# Side-chain chemistry at a minibinder interface with an RNA phosphodiesterase

A surface that mixes arginines and histidines with exposed nonpolar rings poses a problem of balance: a binder must satisfy charged groups while paying for the water it strips from them. Here that surface belongs to the RNA 2',3'-cyclic phosphodiesterase of a Poribacteria bacterium, and the binder is a helical protein of 94 residues. All structures and binding outcomes below are computed rather than measured.

Target sequence: MATAKGESIRCFVAIEIPKAIQALFKPVQTHLQSLGKSREPDHRDDVISPIRKASWTKPGNFHLTLKFLGDVHSEAVGAVSEAVQNIAATQAPFSIQFGGIGAFPTLARPRVIWIGVKHGAAIVSHLAKAVNLELKPLGFPTDNRFHPHLTLGRLRSPVNLQPLKNVLRKYDTIDEATVSVNEITVMQSQLHPNGAIYTPLSVCRFSTRGRG

Starting binder: GYDNLDDEKEYRDVKVFLIGQDVLKRYLREKGIDLKVDEDGKESDELAEEILGRVVDRFMDRYYSGKIKVDSDEEIEEVLYELIPEVREEIARE

Backbone model:
Amino acid sequence: MATAKGESIRCFVAIEIPKAIQALFKPVQTHLQSLGKSREPDHRDDVISPIRKASWTKPGNFHLTLKFLGDVHSEAVGAVSEAVQNIAATQAPFSIQFGGIGAFPTLARPRVIWIGVKHGAAIVSHLAKAVNLELKPLGFPTDNRFHPHLTLGRLRSPVNLQPLKNVLRKYDTIDEATVSVNEITVMQSQLHPNGAIYTPLSVCRFSTRGRG
Amino acid sequence: GYDNLDDEKEYRDVKVFLIGQDVLKRYLREKGIDLKVDEDGKESDELAEEILGRVVDRFMDRYYSGKIKVDSDEEIEEVLYELIPEVREEIARE
Repeated sequence: MATAKGESIRCFVAIEIPKAIQALFKPVQTHLQSLGKSREPDHRDDVISPIRKASWTKPGNFHLTLKFLGDVHSEAVGAVSEAVQNIAATQAPFSIQFGGIGAFPTLARPRVIWIGVKHGAAIVSHLAKAVNLELKPLGFPTDNRFHPHLTLGRLRSPVNLQPLKNVLRKYDTIDEATVSVNEITVMQSQLHPNGAIYTPLSVCRFSTRGRG
Repeated sequence: GYDNLDDEKEYRDVKVFLIGQDVLKRYLREKGIDLKVDEDGKESDELAEEILGRVVDRFMDRYYSGKIKVDSDEEIEEVLYELIPEVREEIARE
């Protein structure tokens, strides 16, 4: 099965987001960055807020991860794709709506800043669970917990965003951020200094005869 | 930013956070502690959120610096559980 020198592909399973919808999230990132500037009367101009030093999701890279697989031997990618296709074959298209800014672990100590799923979260969580169960026989550890989210950025240094909670409530609803979900995709992730490059390996379309 | 978004690391960090939420709920239930009501009788999530945030941060710092090694969700749960009383004592002294 595996070879000592076989190529490995860093893979994950995700819901891709249309470019028109992704465009709604860039202004949110820009707004967050503007709130991160720290200017107090007796601070020097060379003090840089941890928000400004965050790793922000690159334009075009917004997505909703169902499961991260890590390094997958290239010869196993076909089996992974087939497993995900089997899941997709039983799912009817559905809609999700993004809204609500949060952070992991908390706004007071954020490591990941994200937008949540206000509508359709249960269906997305069901898909994540199905992916975990279907991939388990292929040797992928099961993740028993899932929280659907769209990552806006990652923080590298301590910052407390709790005081901004009321400002962030502006994004509890993001009008027009509704996505018709018709597939799930096995994606390749390639890390680069200017942001990850994501490449679809298998687009697994839902069934019009699947469960609604 | 210049920094690459490390999606694998993020996925792992989120997993630890989700485990931490469950572990904190279990700890509070087992110890009979109610953090949702302040001394004025009003409900607040602020103390629970502060505890969770510090516990997860401490775990992450020790994990990524190599000071702890865990290979399973159960081991992660055990470490997070042990960190809760440490963090609670620290907060109480502030």

Each round applies script-chosen replacements to the current lead, initially the starting binder. Replaced residues always belong to the binder, and the residues they contact belong to the target.

## Round 1

The variant has phenylalanine in place of Asn4, glutamate in place of Asp7 and glutamine in place of Tyr11. Asn4 touches target Leu191; Asp7 contacts Arg10, Phe68, Ser189 and Tyr198; Tyr11 meets Thr65, Lys67, Phe68 and Asp143. With these replacements, the modelled binder appears to match the current lead.

Phe4 adds Gly195, Glu7 moves its hydrogen bonds to His63 and Thr65, and Gln11 keeps only Thr65 and Phe68. New contacts may offset lost ones.

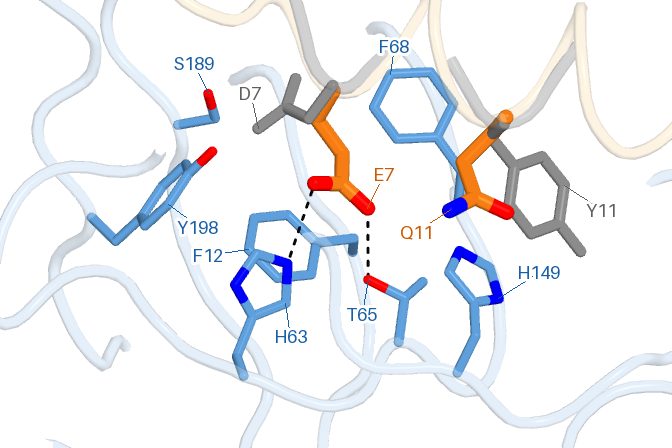
Glutamate in place of Asp7 and glutamine in place of Tyr11 (old side chains gray, new orange), with target His63, Thr65 and Phe68 in blue. Throughout, dashed lines are the polar contacts of just the one model drawn; only those that persist from model to model count as bonds in the text.

## Round 2

This round puts aspartate in place of Glu8, alanine in place of Glu10 and leucine in place of Ile19. Glu8 pairs with target Arg10, Glu10 hydrogen-bonds to His149 and Thr151, and Ile19 rests against Arg145. The predicted binding outcome, relative to the current lead, is a loss.

Asp8 lacks the salt bridge, Ala10 lacks the hydrogen bonds, and Leu19 only grazes Arg145. Lost polar contacts are a plausible cause, although no replacement is isolated.

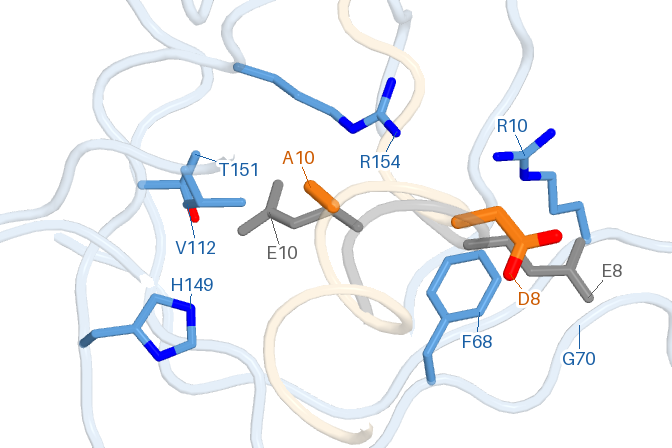
Alanine in place of Glu10 and aspartate in place of Glu8, with target Arg10, His149 and Thr151.

## Round 3

Leucine in place of Asp3 accompanies glutamate in place of Asp7. The aspartates form salt bridges with target Arg156 and Arg10, respectively. The computed affinity roughly equals that of the current lead.

Both bridges disappear, but Glu7 retains hydrogen bonds to Ser189 and Tyr198, and Leu3 settles against Leu191 and Gly195, perhaps compensating.

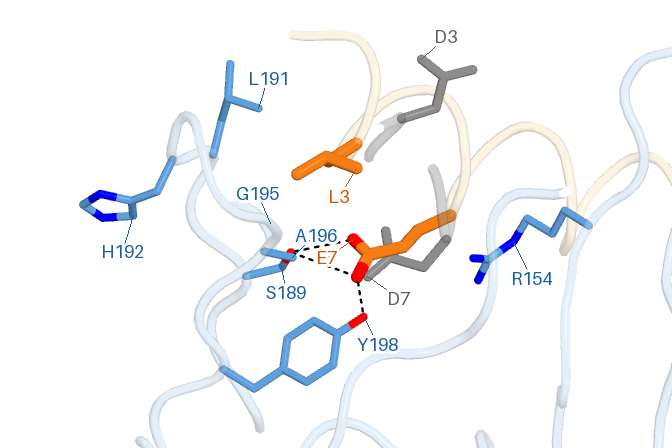
Glutamate in place of Asp7 and leucine in place of Asp3, with target Ser189, Leu191 and Tyr198.

## Round 4

Isoleucine stands in place of Leu5, a loop residue lying against target Arg154. With this replacement, the binder is predicted to match the current lead.

Ile5 touches Ser55 instead, suggesting an adaptable loop.

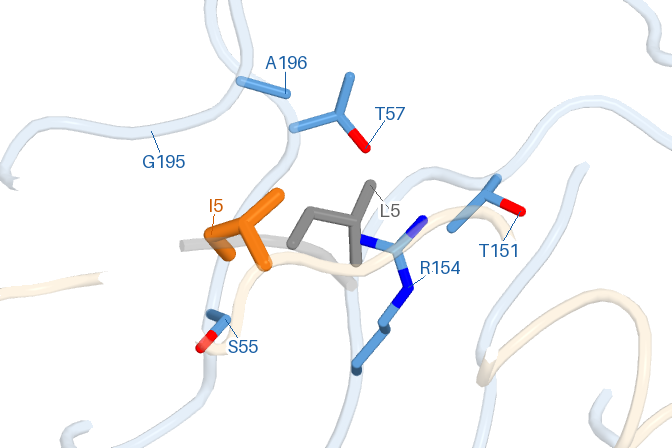
Isoleucine in place of Leu5, with target Ser55 and Arg154.

## Round 5

Histidine in place of Tyr11 changes a first-helix ring that hydrogen-bonds to target Asp143. Against the current lead, the computed binding outcome is a wash.

His11 retains only Phe68, and binder Lys15 loses its bridge to Asp143. New backbone hydrogen bonds from binder Gly1 and Asp3 to target Trp56 may make up the difference.

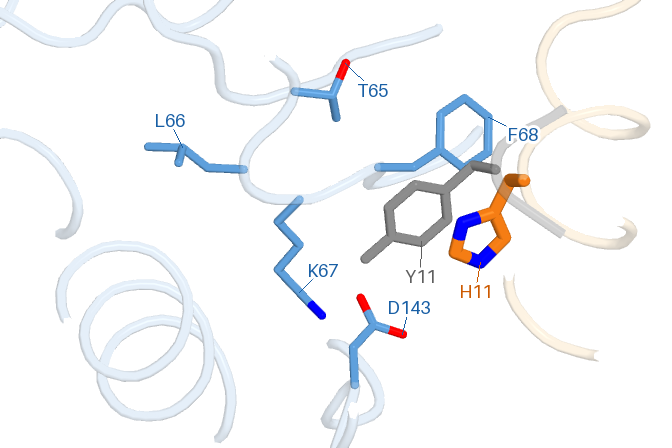
Histidine in place of Tyr11, with target Phe68 and Asp143.

## Round 6

The variant has lysine in place of Phe17, which lies against target Phe104 and Pro105, and phenylalanine in place of Ile19, which touches Arg145. Its predicted affinity trails far behind that of the current lead.

The binder cannot be placed reliably, so new contacts are unknown. A charge on the nonpolar patch could be costly, as could extra bulk at position 19.

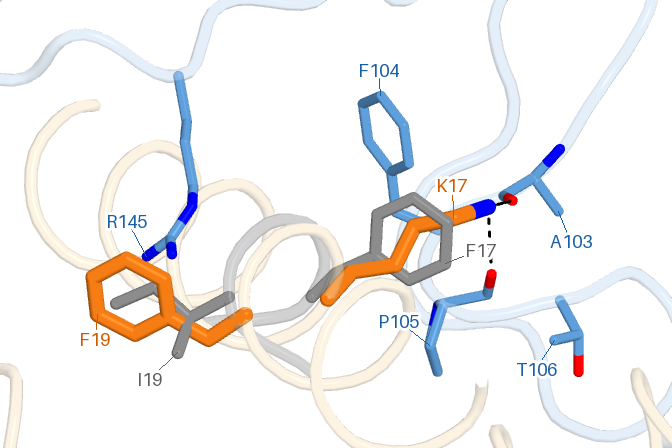
Lysine in place of Phe17 and phenylalanine in place of Ile19, with target Phe104, Pro105 and Arg145.

## Round 7

This round combines valine in place of Leu5, tryptophan in place of Phe17 and methionine in place of Arg54. The originals touch target Arg154, the Phe104–Pro105 patch and Arg109, respectively. So altered, the modelled binder appears level with the current lead.

Trp17 keeps the patch, reaches His147 and hydrogen-bonds to the Pro105 backbone, while Met54 removes a positive charge beside Arg109. Looser contact at Val5 and loss of binder Glu50's bridge to Arg109 may cancel any benefit.

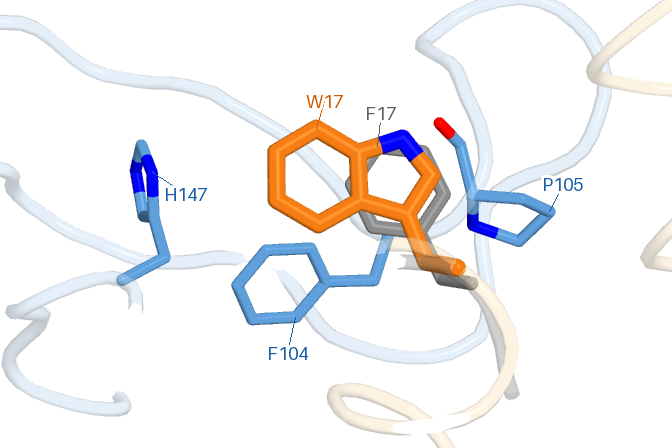
Tryptophan in place of Phe17, with target Phe104, Pro105 and His147.

## Round 8

Glutamate in place of Asp7 now appears alone, lengthening an acid that pairs with target Arg10. The predicted binding outcome is essentially no change from the current lead.

Glu7 loses that bridge but still touches Phe68 and Tyr198 and hydrogen-bonds to Ser189, so the bridge seems dispensable.

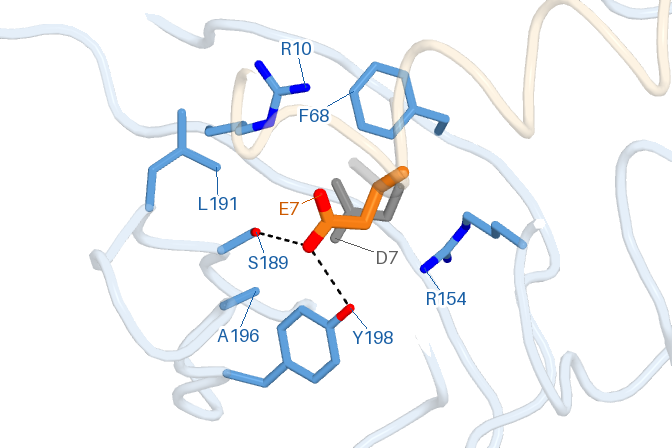
Glutamate in place of Asp7, with target Arg10, Phe68, Ser189 and Tyr198.

## Round 9

The replacements are histidine in place of Asp6, phenylalanine in place of Leu18 and alanine in place of Val56. Asp6 grazes target Arg154 and Leu191, Leu18 spans Arg145 to His147, and Val56 meets Pro105. The expected affinity falls far below that of the current lead.

His6 remains peripheral, Phe18 trades Phe146 for Phe104, and Ala56 makes no lasting contact. Disturbed packing at position 18 or 56 may be responsible.

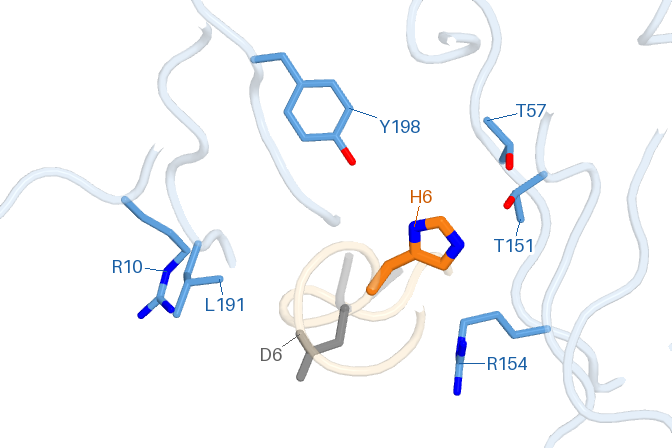
Histidine in place of Asp6, with target Arg154 and Leu191.

## Round 10

The first helix receives asparagine in place of Glu10, threonine in place of Tyr11 and tyrosine in place of Phe17. The old partners include target Thr151, Asp143 and Phe104, respectively. With these replacements, the binder is predicted to underperform the current lead by a wide margin.

The binder shifts, and Asn10 and Thr11 disengage, although Tyr17 keeps Phe104 and Pro105. Losing neighbouring anchors together may explain the drop.

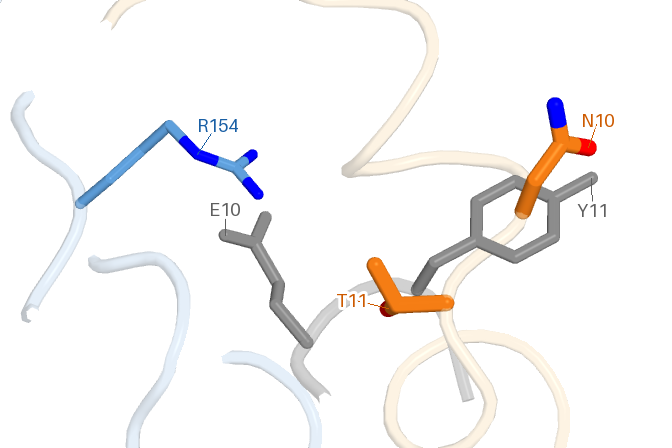
Asparagine in place of Glu10 and threonine in place of Tyr11, with target Arg154 and the old binder overlaid on the new pose.

## Round 11

Glutamate in place of Asp7 and glutamine in place of Tyr11 alter two residues touching target Phe68. Compared with the current lead, the modelled binding outcome is a wash.

Glu7 again hydrogen-bonds to His63 and Thr65, possibly offsetting the Asp143 bond that Gln11 lacks. The resemblance to round 1 suggests that binder Phe4 contributes little there.

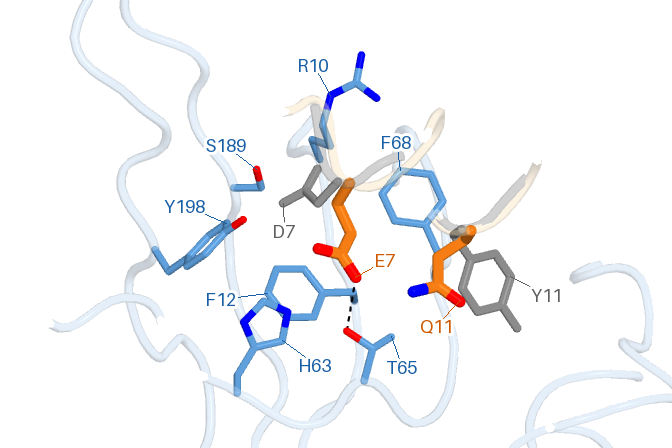
Glutamate in place of Asp7 and glutamine in place of Tyr11, with target Phe12, His63, Thr65 and Phe68.

## Round 12

The variant has glutamine in place of Lys9, a positive charge near target Arg111 and Arg154, and aspartate in place of Met60, which leans on Arg111. Its computed affinity about equals that of the current lead.

Gln9 removes the like charge and Asp60 forms a salt bridge with Arg111. These apparently favorable changes do not explain the flat result.

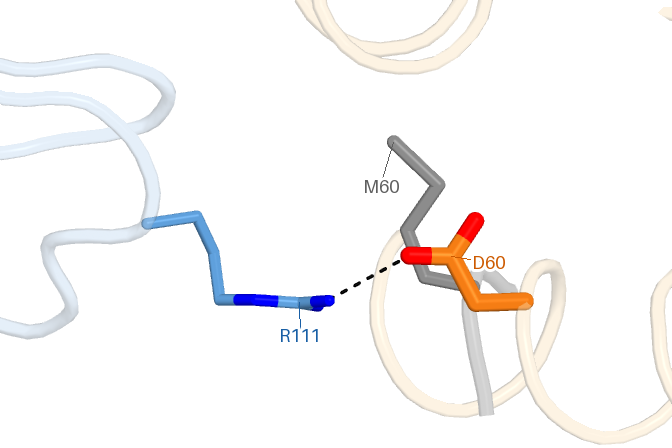
Aspartate in place of Met60, with target Arg111.

## Round 13

Tryptophan in place of Leu18 joins glutamine in place of Met60. Leu18 touches target Arg145 through His147, and Met60 touches Arg111. With this pair, the modelled binder appears to fall far short of the current lead.

Both positions keep their partners, but binder Glu10 loses its hydrogen bond to His149. Together with round 9, this hints that large rings fit poorly at position 18, though neither round isolates the effect.

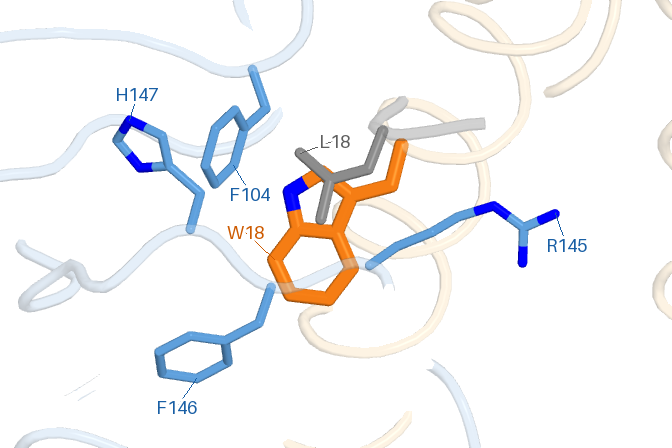
Tryptophan in place of Leu18, with target Arg145, Phe146 and His147.

## Round 14

Leucine stands in place of Asp57, a second-helix residue bridging to target Arg109 and Arg111. The predicted binding outcome, relative to the current lead, is a gain, and the replacement is carried forward.

Leu57 nestles against Pro105 and both arginines. Covering the proline and the arginines' hydrocarbon stems may be worth more than salt bridges, which compete with water.

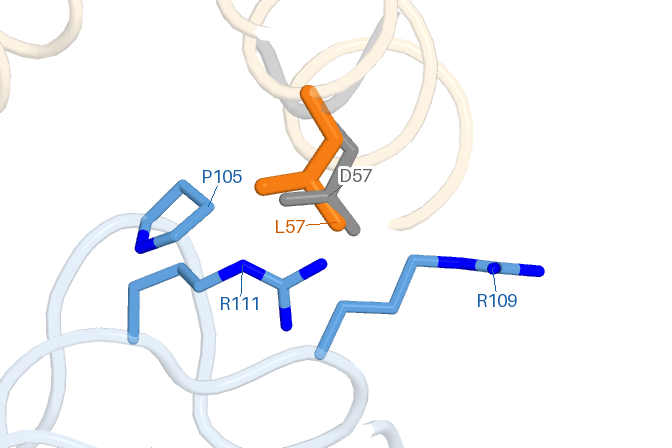
Leucine in place of Asp57, with target Pro105, Arg109 and Arg111.

## Round 15

This round puts phenylalanine in place of Asn4 and asparagine in place of Gly53. Asn4 now only brushes target Leu191 and Ala196, while Gly53 skims Pro105, Thr106 and Arg109. The predicted affinity trails that of the current lead by a large margin.

Phe4 reaches Arg156 and Asn53 presses against Thr106 and Arg109, while binder Glu50 loses its bridge to Arg109 and binder Arg54 its packing there. Since Phe4 is tolerated in round 1, albeit in another background, crowding at position 53 seems the likelier cause.

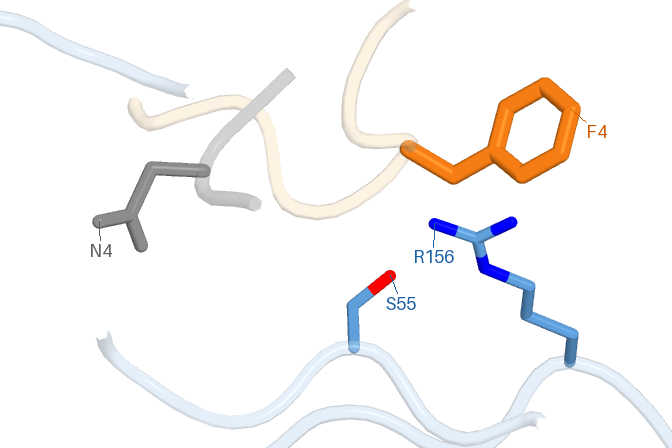
Phenylalanine in place of Asn4, with target Ser55 and Arg156 and the old binder overlaid on the new pose.

## Round 16

The variant has leucine in place of Asp13, which pairs with target Arg154, and tyrosine in place of Val14, which touches Phe104 and His149. With both, the binder is predicted to outbind the current lead, and they are carried forward.

Leu13 covers Phe104, Pro105 and Arg111, while Tyr14 keeps valine's partners and hydrogen-bonds to the His147 backbone. The pose shifts, and the backbones of binder Tyr2 and Asp3 bond to Arg111. Fuller nonpolar coverage and new hydrogen bonds probably contribute, but the credit cannot be divided.

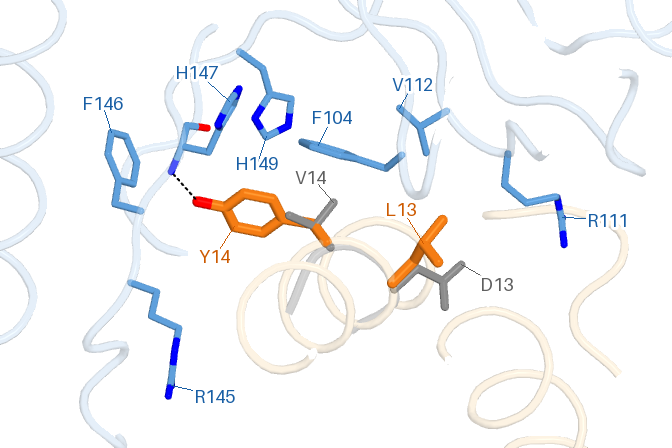
Tyrosine in place of Val14 and leucine in place of Asp13, with target Phe104, Arg111, His147 and His149.

## Round 17

Tyrosine in place of Asp3 accompanies serine in place of Glu10. Asp3 bonds through its backbone to target Arg111, and Glu10 engages Val112, Thr151 and Arg154. The computed binding outcome is about even with the current lead.

Tyr3 spreads across Arg111 and Arg156 through Pro158, perhaps compensating for Ser10, which retains only Arg154, now through a hydrogen bond.

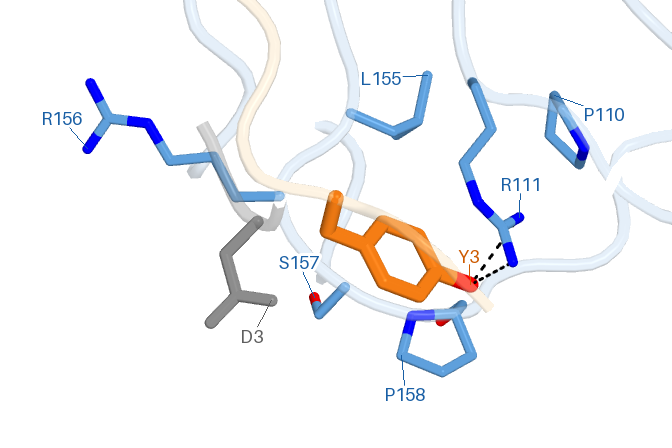
Tyrosine in place of Asp3, with target Arg111, Arg156, Ser157 and Pro158.

## Round 18

The replacements are tryptophan in place of Tyr2, methionine in place of Phe17 and proline in place of Asp38. Tyr2 touches target Arg111, Phe17 covers Phe104 and Pro105, and loop residue Asp38 has no stable partner. The predicted affinity exceeds that of the current lead, and all three are kept.

Trp2 and Met17 preserve the old contacts, and Pro38 grazes Thr106. Binder Glu46 and Glu49 newly engage target Gln162 and Lys165, respectively. The second helix may sit better, though which replacement allows this is unclear.

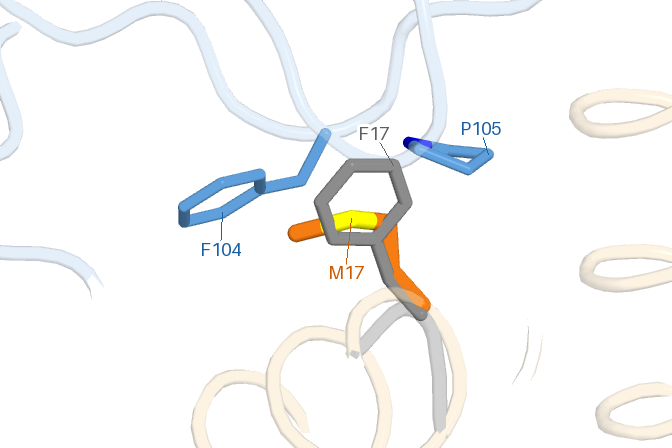
Methionine in place of Phe17, with target Phe104 and Pro105.

## The resulting design

The round 18 variant is the overall best, with predicted binding far better than the start's and a confidently modelled interface. It carries Trp2, Leu13, Tyr14, Met17, Pro38 and Leu57.

Final binder: GWDNLDDEKEYRLYKVMLIGQDVLKRYLREKGIDLKVPEDGKESDELAEEILGRVVLRFMDRYYSGKIKVDSDEEIEEVLYELIPEVREEIARE

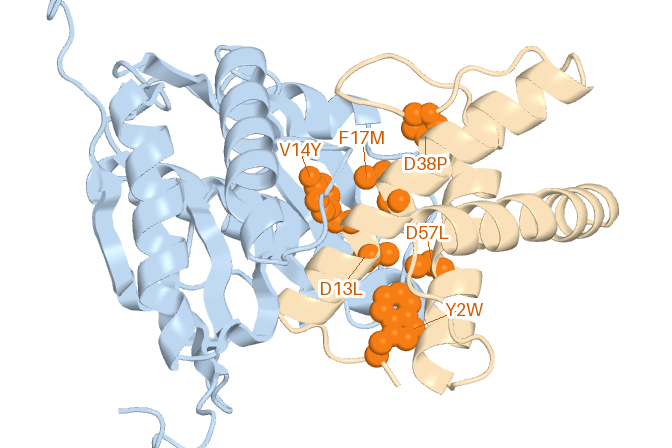
The final complex, with the target pale blue, the binder pale orange and side chains differing from the start as orange spheres.

## What the target asks of a binder

The predictions favor nonpolar coverage of target Phe104, Pro105 and the adjoining arginines. Binder Leu13, Tyr14, Met17, Val56 and Leu57 supply it, with Tyr14 adding a hydrogen bond; only Leu57's benefit is isolated. Position 17 accommodates methionine, phenylalanine or tryptophan.

Around this core, the favored design keeps acids opposite basic residues: binder positions 6 to 8 face target Arg10, Glu10 faces Arg154, Asp22 faces Arg145, Glu49 faces Lys165 and Glu50 faces Arg109. Binder positions 5, 7 and 11 each tolerate a related side chain.

The predictions disfavor variants with lysine at 17 plus phenylalanine at 19, large rings at 18, asparagine at 53, alanine at 56, or no polar contact at 10. Each of these cautions comes from combined replacements and remains an inference.